Side-chain choices for a minibinder against dephospho-CoA kinase

One phenylalanine stands out at this site on dephospho-CoA kinase from Eubacteriales: it sits on a target helix, with side chains from two helices of a 94-residue minibinder gathered around it. Every structure and binding effect here comes from computation rather than experiment.

Target sequence: MRIIGLTGGIACGKSTISLTLKSLGATIIDGDQLSRALTQPGGLALPAIRAEFGSEVFYADGTLDRRALGSLIFASDERRHALDDLMQPLLREMIEREILRAKEGGAKICVLDMPLLYEAGLDGLCNTVWCASLPRETQLARLMARDGFTREEAENRLRSQMDTAEKARRANVVIPTDGTIEETAALIPPLYAAELAKEGSHGKHTASQTK

Starting binder: MPSAAEVLSWLAYPGRYWGYVVTPEVVIEVNRIVRLRARLSVDRALEESKALLAEYEAAEPENEEEETDNDLLIFALHYIISELELEQRRERAQ

This is the structural model for those sequences.
């Protein structure tokens, strides 16, 4: 099984790429959905959060009081780092479990769909990284037109994340998304077929060339 | 005074662990909060930020989407107040 890390800056059209890969038969792991699941009722992070921050960040029914926790960590660098240190390994564990489940289910291509792939240090789990890419001015224009931002608001939004050009430089495949949805989707089948051929080639050589 | 980009960066990273998504409305309001305080003294910006925090804490959002946005604005103000308090201590220690 091969793992594609899918990333890109805000308004870069990553969702079109992800949906097209899914339609071609890839198993999609939604990193944002897994992150949220860590702190939902029954989430893996709740015992660790209680141990670190105490019962005062929980309701009587045992569910997380998100406002109470947020008020602590957004006011303190130390508490923020404590939350990050306990959350990052749990997110990685959930992602690794989903990768294993996909492999056991017979998936040939698995996509880790993660806007913050590099920022979260999850690129090391991937065989290859694909980046949705737009020129900066096109990103600004999309944010202004779609979300009603002023130019200043759009610029501040872009500066709040790793630069799209840096993500593209680190990626193995850069997918331009400045065309239509249909034009972007049309770029994916040959790239997907090339990755699928690499997976089949490994099987043909009696695996991994050994360790 | 932190920049709007710094506040939004602060919101985006931890928020992904808790099911918070920074919406366009939050982006617009964070930019407004920062712009209106950028020309104030540290003491005045801090006073106005604490007053706005109390207003958001007292708010009664009508639905889950508004509640989520209100929480993010509370978090933004906690960060802004923390940074302004650090700046205030630096000014008083000159």
């Amino acid at each position: 099984m091969r793992i594609i890390g899918l990333t890109g800056g805000i308004a870069c059209g990553k969702s079109t790429i992800s949906l097209t890969l899914k339609s071609l038969g890839a198993t999609i792991i939604d990193g944002d959905q897994l992150s949220r699941a860590l702190t939902q009722p029954g989430g893996l992070a709740l015992p660790a959060i209680r141990a670190e921050f105490g019962s005062e960040v929980f309701y009587a029914d045992g569910t997380l009081d998100r406002r109470a926790l947020g008020s602590l960590i957004f006011a303190s660098d130390e508490r923020r780092h404590a939350l990050d240190d306990l959350m990052q390994p749990l997110l990685r564990e959930m992602i690794e479990r989903e990768i294993l489940r996909a492999k056991e289910g017979g998936a040939k291509i698995c996509v880790l769909d993660m806007p913050l792939l590099y920022e979260a240090g999850l690129d090391g789990l991937c065989n290859t990284v694909w980046c949705a890419s737009l020129p900066r001015e096109t990103q600004l224009a999309r944010l202004m037109a779609r979300d009603g931002f002023t130019r200043e608001e759009a610029e501040n939004r872009l500066r709040s994340q790793m630069d799209t050009a840096e993500k593209a430089r680190r990626a193995n495949v850069v997918i331009p998304t400045d065309g239509t949805i249909e034009e972007t989707a049309a770029l994916i089948p040959p790239l997907y077929a090339a990755e699928l051929a690499k997976e089949g080639s490994h099987g043909k050589h009696t695996a991994s060339q050994t360790k | 005074m932190p920049s709007a980009a710094e506040v939004l960066s602060w919101l985006a990273y931890p928020g992904r662990y808790w099911g918070y998504v920074v919406t366009p409305e939050v982006v617009i309001e964070v930019n407004r909060i920062v712009r209106l305080r950028a020309r104030l003294s540290v003491d005045r910006a801090l006073e106005e930020s604490k007053a706005l925090l109390a207003e958001y804490e007292a708010a009664e959002p009508e639905n889950e989407e508004e509640e989520t946005d209100n929480d993010l604005l509370i978090f933004a103000l906690h960060y802004i107040i923390s940074e302004l308090e650090l700046e205030q201590r630096r000014e008083r220690a000159q």

That phenylalanine is target F74. Binder helices 1 and 4 cover it and the neighbouring stretch, including target R66 and R67. Binder helix 2 and the start of helix 1 meet a second patch, around target F149, E153 and N156. All mutations are in the binder, and each mutant is compared with the working design, meaning the best so far.

1. W to K at position 10 makes the modelled binder stickier toward the target. In helix 1, the tryptophan lies against target F74 and R80. Lysine keeps the F74 contact but brings a positive charge near R80, so the contacts don't explain the gain. K10 joins the working design.

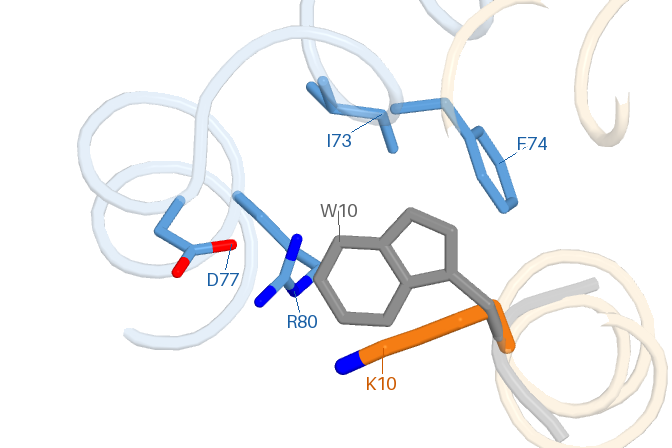
W to K at position 10, with the old side chain gray, the new one orange, and target I73, F74, D77 and R80 blue. The close-ups each come from a single predicted structure, whose polar contacts are dashed; the text goes by what most predictions agree on, which may be fewer bonds.

2. K to F at position 10, with F to K at position 75, appears to impair predicted binding severely. No reliable placement of the binder emerges. F75 in helix 4 had covered target R67, G70 and F74, and a lysine beside that arginine is my suspect, though neither mutation is isolated. Both are dropped.

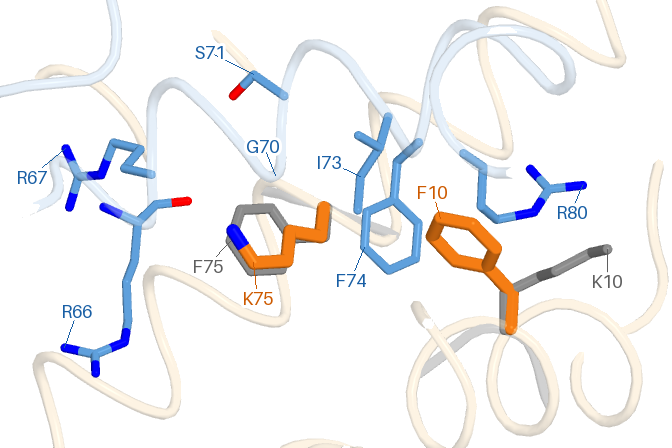
F to K at position 75 and K to F at position 10, laid onto the earlier pose, with target R67, G70, F74 and R80.

3. I to L at position 28, with Y to W at position 79, is predicted to weaken binding. In helix 2, leucine keeps target F149 but loses E153, while in helix 4, tryptophan turns a glancing touch on target F74 into fuller contact. Either could be responsible, and neither is kept.

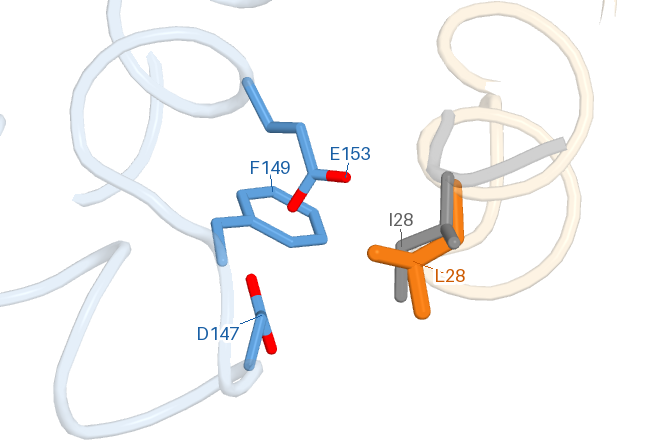
I to L at position 28, with target D147, F149 and E153.

4. For W to L at position 18, predicted binding is far lower. This helix 1 tryptophan spans target T39, R66, L69, G70 and I73, and the mutant has no dependable docked arrangement. Leucine presumably covers too little of that surface, at least in this background. W18 stays.

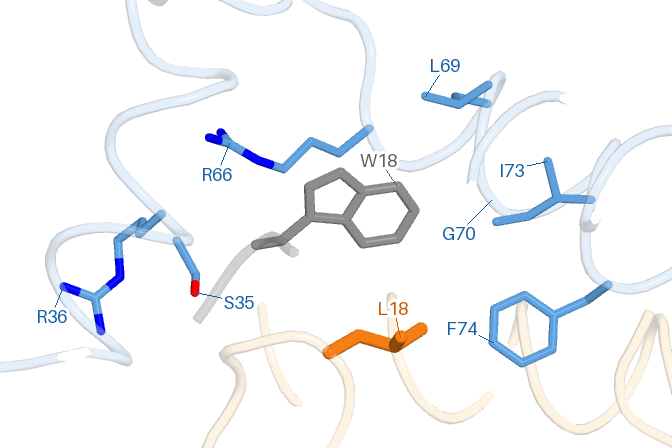
W to L at position 18, laid onto the earlier pose, with target R66, L69, G70 and I73.

5. F to Y at position 75 is a probable impairment, by the calculation. The ring still meets target R67, G70 and F74, and gains a hydrogen bond to the target's R66 backbone. However, binder S9 loses its bond to target S160, and binder H78 leaves target F74. Fitting the hydroxyl may nudge the rest of the interface, and F75 stays.

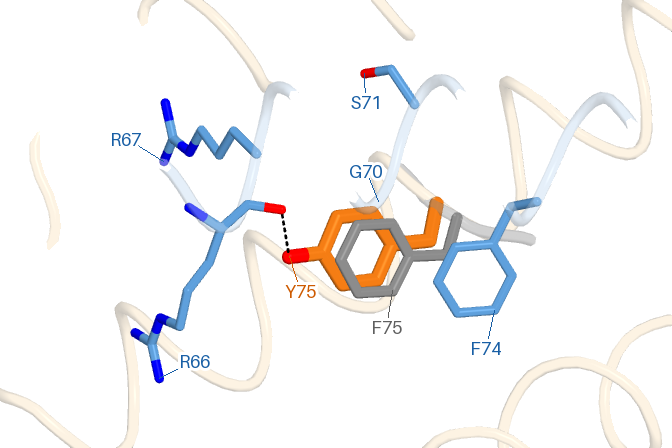
F to Y at position 75, with target R66, R67, G70 and F74.

6. My reading of the prediction is that R to M at position 16 leaves binding about unchanged. This helix 1 residue keeps its backbone hydrogen bond to target S35 and trades target A120 for the greasy M114 and L116. Binder Y13 loses a hydrogen bond to target D84, perhaps cancelling any benefit. R16 remains.

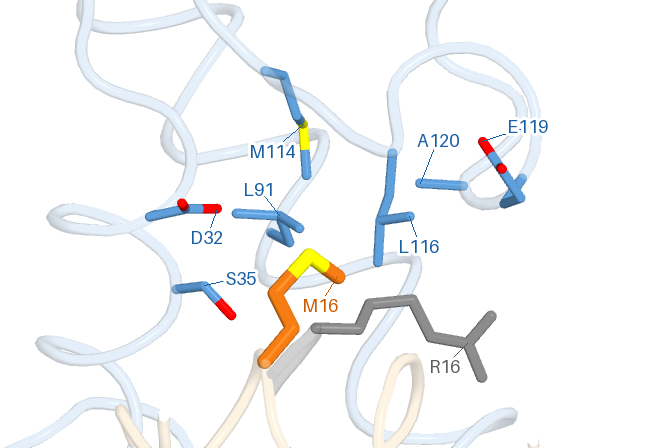
R to M at position 16, with target S35, M114, L116 and A120.

7. N to Y at position 31 makes the modelled binder far less sticky. The helix 2 asparagine rests on target E153 and hydrogen-bonds to N156, whereas tyrosine only grazes target L143, D147, F149 and R157. The binder shifts and loses contacts at the start of helix 1, suggesting that the ring is too bulky. It is discarded.

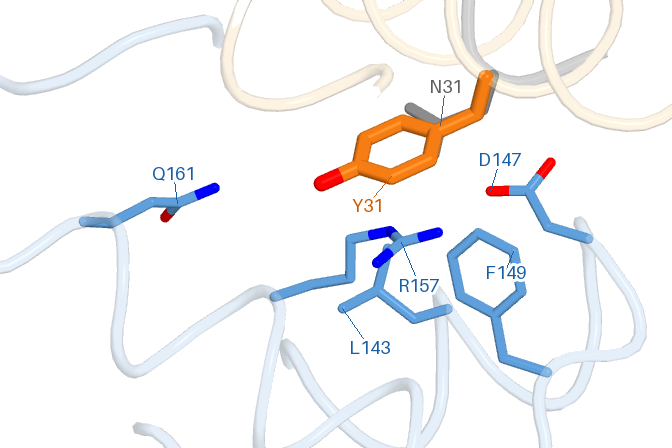
N to Y at position 31, with the old binder laid onto the new pose near target L143, D147, F149 and R157.

8. V to E at position 22 appears to impair computed binding greatly. This loop valine leans on target R157, and glutamate makes a salt bridge with it. Meanwhile, binder S9, K10 and W18 lose their contacts with target S160, F74 and T39, respectively. The ion pair may not repay that disruption or the cost of stripping water from a carboxylate. V22 stays.

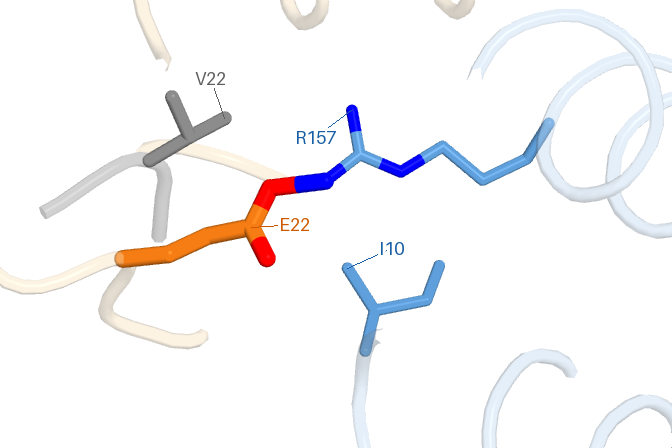
V to E at position 22, with target I10 and R157.

9. N to H at position 31 is predicted to weaken binding. Histidine hydrogen-bonds to target E153 instead of N156, and binder A4 and A5 also come away from N156. As with tyrosine, a larger side chain seems to unseat the start of helix 1. The working design is unchanged.

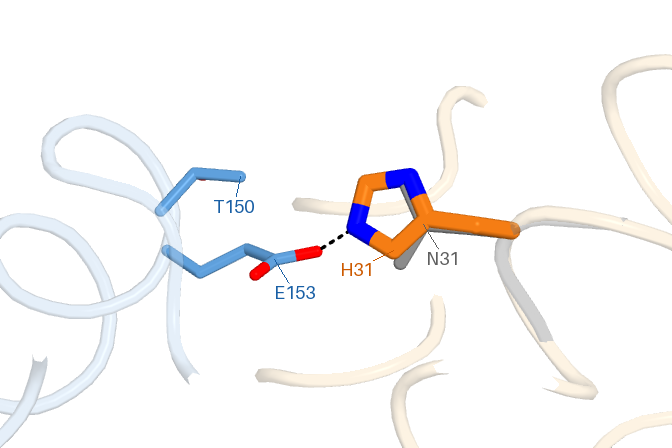
N to H at position 31, with the old binder laid onto the new pose near target T150 and E153.

10. For Y to Q at position 13, with W to D at position 18, expected binding is far lower. Y13 had touched target I73, R80 and D84, hydrogen-bonding to the last two, while W18 covered the surface around target L69. The mutant cannot be placed reliably. Losing two helix 1 rings probably removes too much packing, and both mutations are dropped.

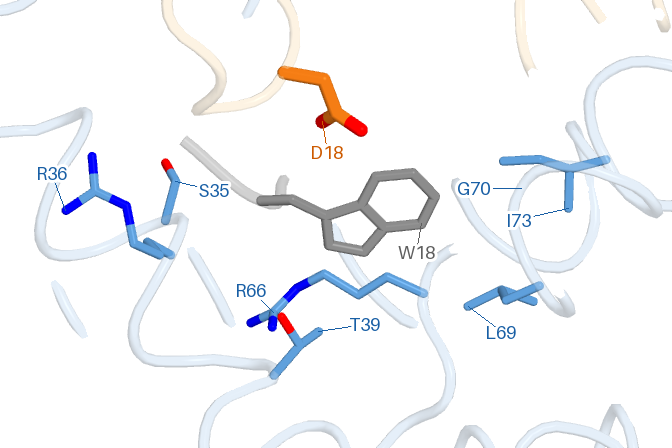
W to D at position 18, laid onto the earlier pose, with target T39, R66, L69 and I73.

11. N to D at position 31, with L to K at position 86, is a probable improvement in the model. Aspartate matches asparagine's size and keeps the bond to target N156, despite the nearby negative charges of target E152 and E153. In helix 4, L86 had no consistent partner, but lysine forms a salt bridge with target D77. That bridge could explain the gain, though it is not tested alone. Both mutations carry forward.

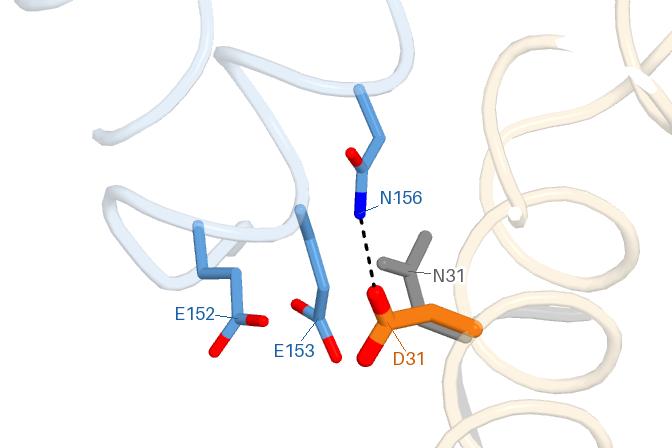
N to D at position 31, with target E152, E153 and N156.

12. My reading of the prediction is that V to F at position 22, with D to L at position 71, weakens binding sharply. Phenylalanine still meets target R157. In helix 4, leucine still touches target R67 but cannot replace the aspartate's salt bridge, and binder Y20 loses target R66. Lost charge pairing or added loop bulk could be responsible. Neither mutation is kept.

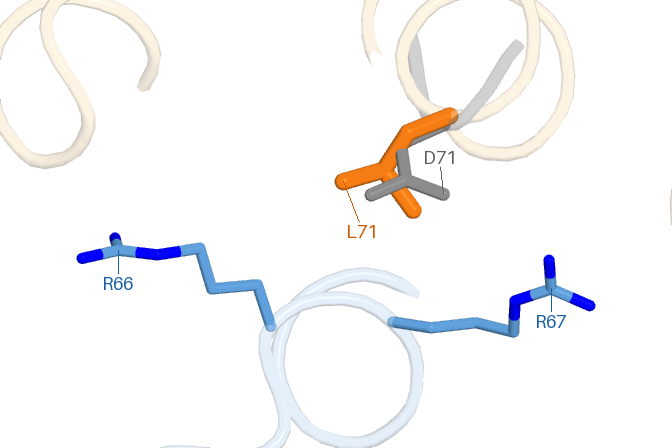
D to L at position 71, with target R66 and R67.

13. L to V at position 8, with W to L at position 18, leaves the modelled binder about as sticky as before. In helix 1, position 8 moves from target N156 to R157 and S160. L18 gives up the tryptophan's packing and makes a backbone hydrogen bond to target R66, while helix 4 gains contacts with target F74 and A75. The same leucine is very costly in mutant 4, so V8 or the intervening D31 and K86 may compensate. The working design keeps L8 and W18.

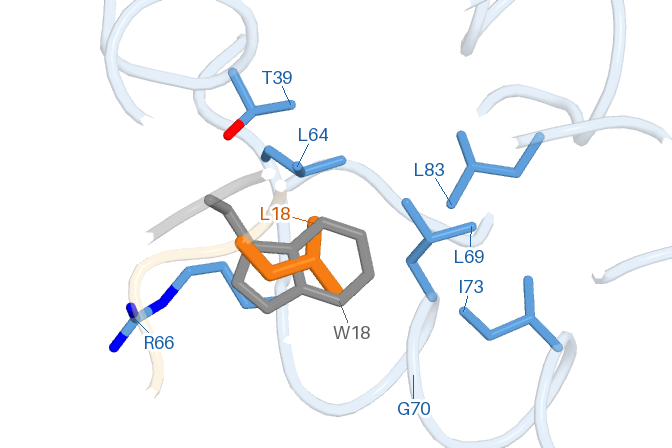
W to L at position 18, with target R66, L69, G70 and L83.

14. I to K at position 28, with R to Y at position 35, appears to have little effect on predicted binding. Lysine preserves contact with target F149 and E153, presumably through its hydrocarbon stem, and adds a hydrogen bond to the target's G148 backbone. Further along helix 2, R35 only brushes target E152 and E153, and tyrosine finds no lasting partner. Neither is adopted.

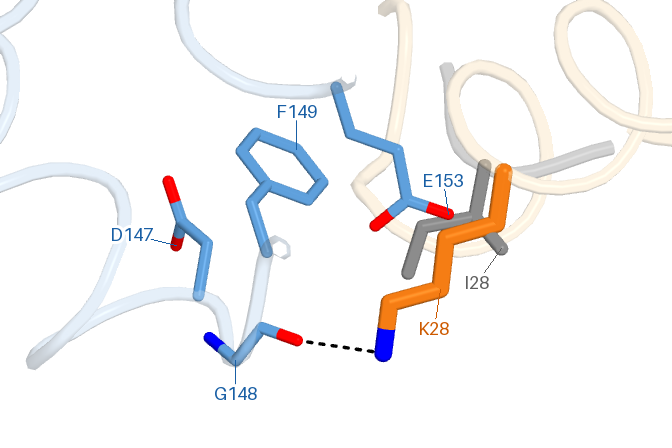
I to K at position 28, with target G148, F149 and E153.

15. T to D at position 68 is predicted to leave binding essentially unchanged. This helix 4 position goes from having no regular partner to forming a salt bridge with target R66. Water may compete for those charges, and contacts elsewhere are both gained and lost. T68 stays.

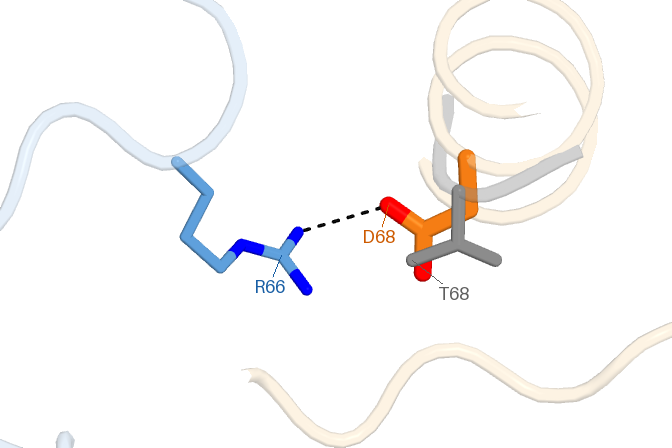
T to D at position 68, with target R66.

16. For A to G at position 12, with D to N at position 31, computed binding is far lower. The binder docks differently: position 12 grazes target R80 instead of L116, and position 31 leaves target E153 and N156 to skim R146, D147 and G148. Asparagine supports the original arrangement in earlier designs, so I suspect that glycine loosens helix 1, though it is not isolated. Both are dropped.

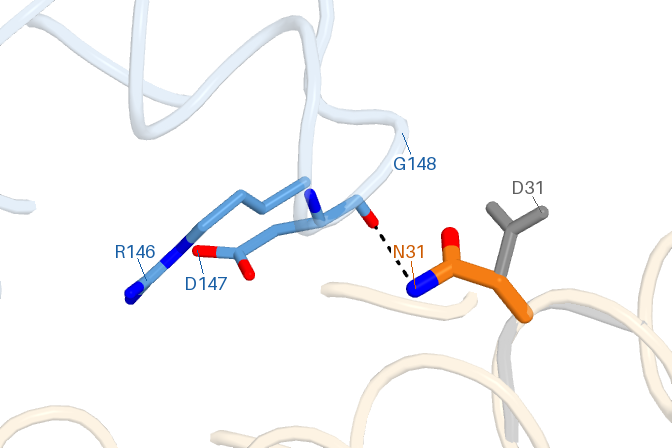
D to N at position 31, with the old binder laid onto the new pose near target R146, D147 and G148.

17. P to Y at position 14 is a probable improvement, by the calculation. Proline touches only target F74, while tyrosine also reaches target I73, R80 and D84. Binder Y13 and Y17 gain hydrogen bonds to target Q88. The ring likely fills unused space, and replacing proline may also regularize helix 1. Y14 is kept.

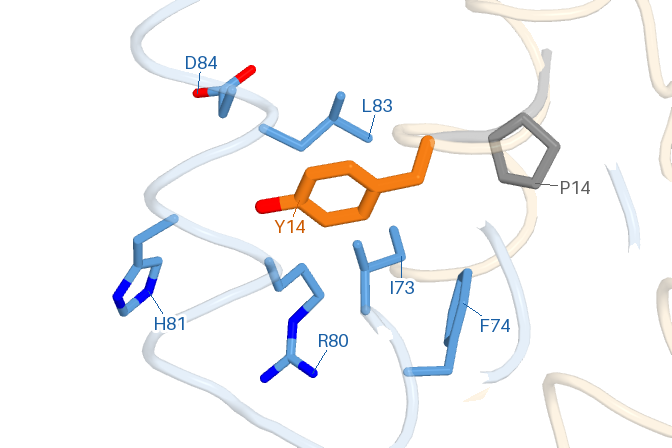
P to Y at position 14, with target I73, F74, R80 and D84.

The best design overall comes from mutant 17 and carries K10, Y14, D31 and K86. It is predicted to bind far better than the start, with a confidently modelled interface.

Final binder: MPSAAEVLSKLAYYGRYWGYVVTPEVVIEVDRIVRLRARLSVDRALEESKALLAEYEAAEPENEEEETDNDLLIFALHYIISELEKEQRRERAQ

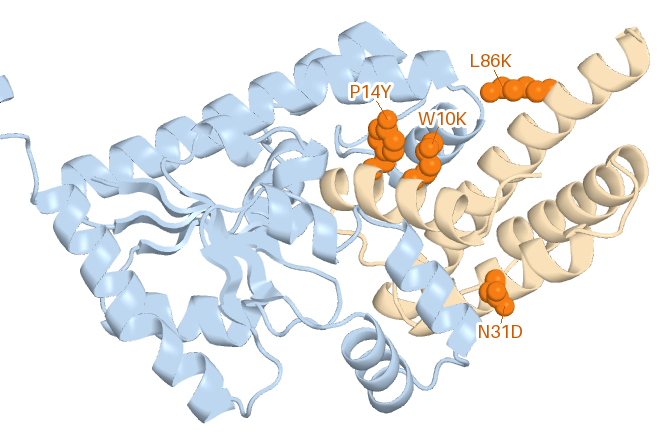
The final complex, with the target pale blue, the binder pale orange, and side chains that differ from the start as orange spheres.

The predictions favor aromatic cover over the target surface from R66 to D84, supplied by binder Y14, F75 and W18, although W18 is replaceable in one background. Binder Y13 and Y17 add hydrogen bonds to target D84 and Q88, while position 10 does better with lysine than tryptophan. At the second patch, they favor valine at binder position 22 and a small polar residue at 31 that bonds to target N156. The best design also pairs binder D71 with target R67 and binder K86 with target D77.

They argue against rings at binder position 31, glutamate at 22 and tyrosine at 75. Less certainly, since these come in pairs with other mutations, they disfavor glycine at 12, leucine at 71 and lysine at 75. A new salt bridge or hydrogen bond is no guarantee of better predicted binding, so check what the rest of the interface gives up to make it.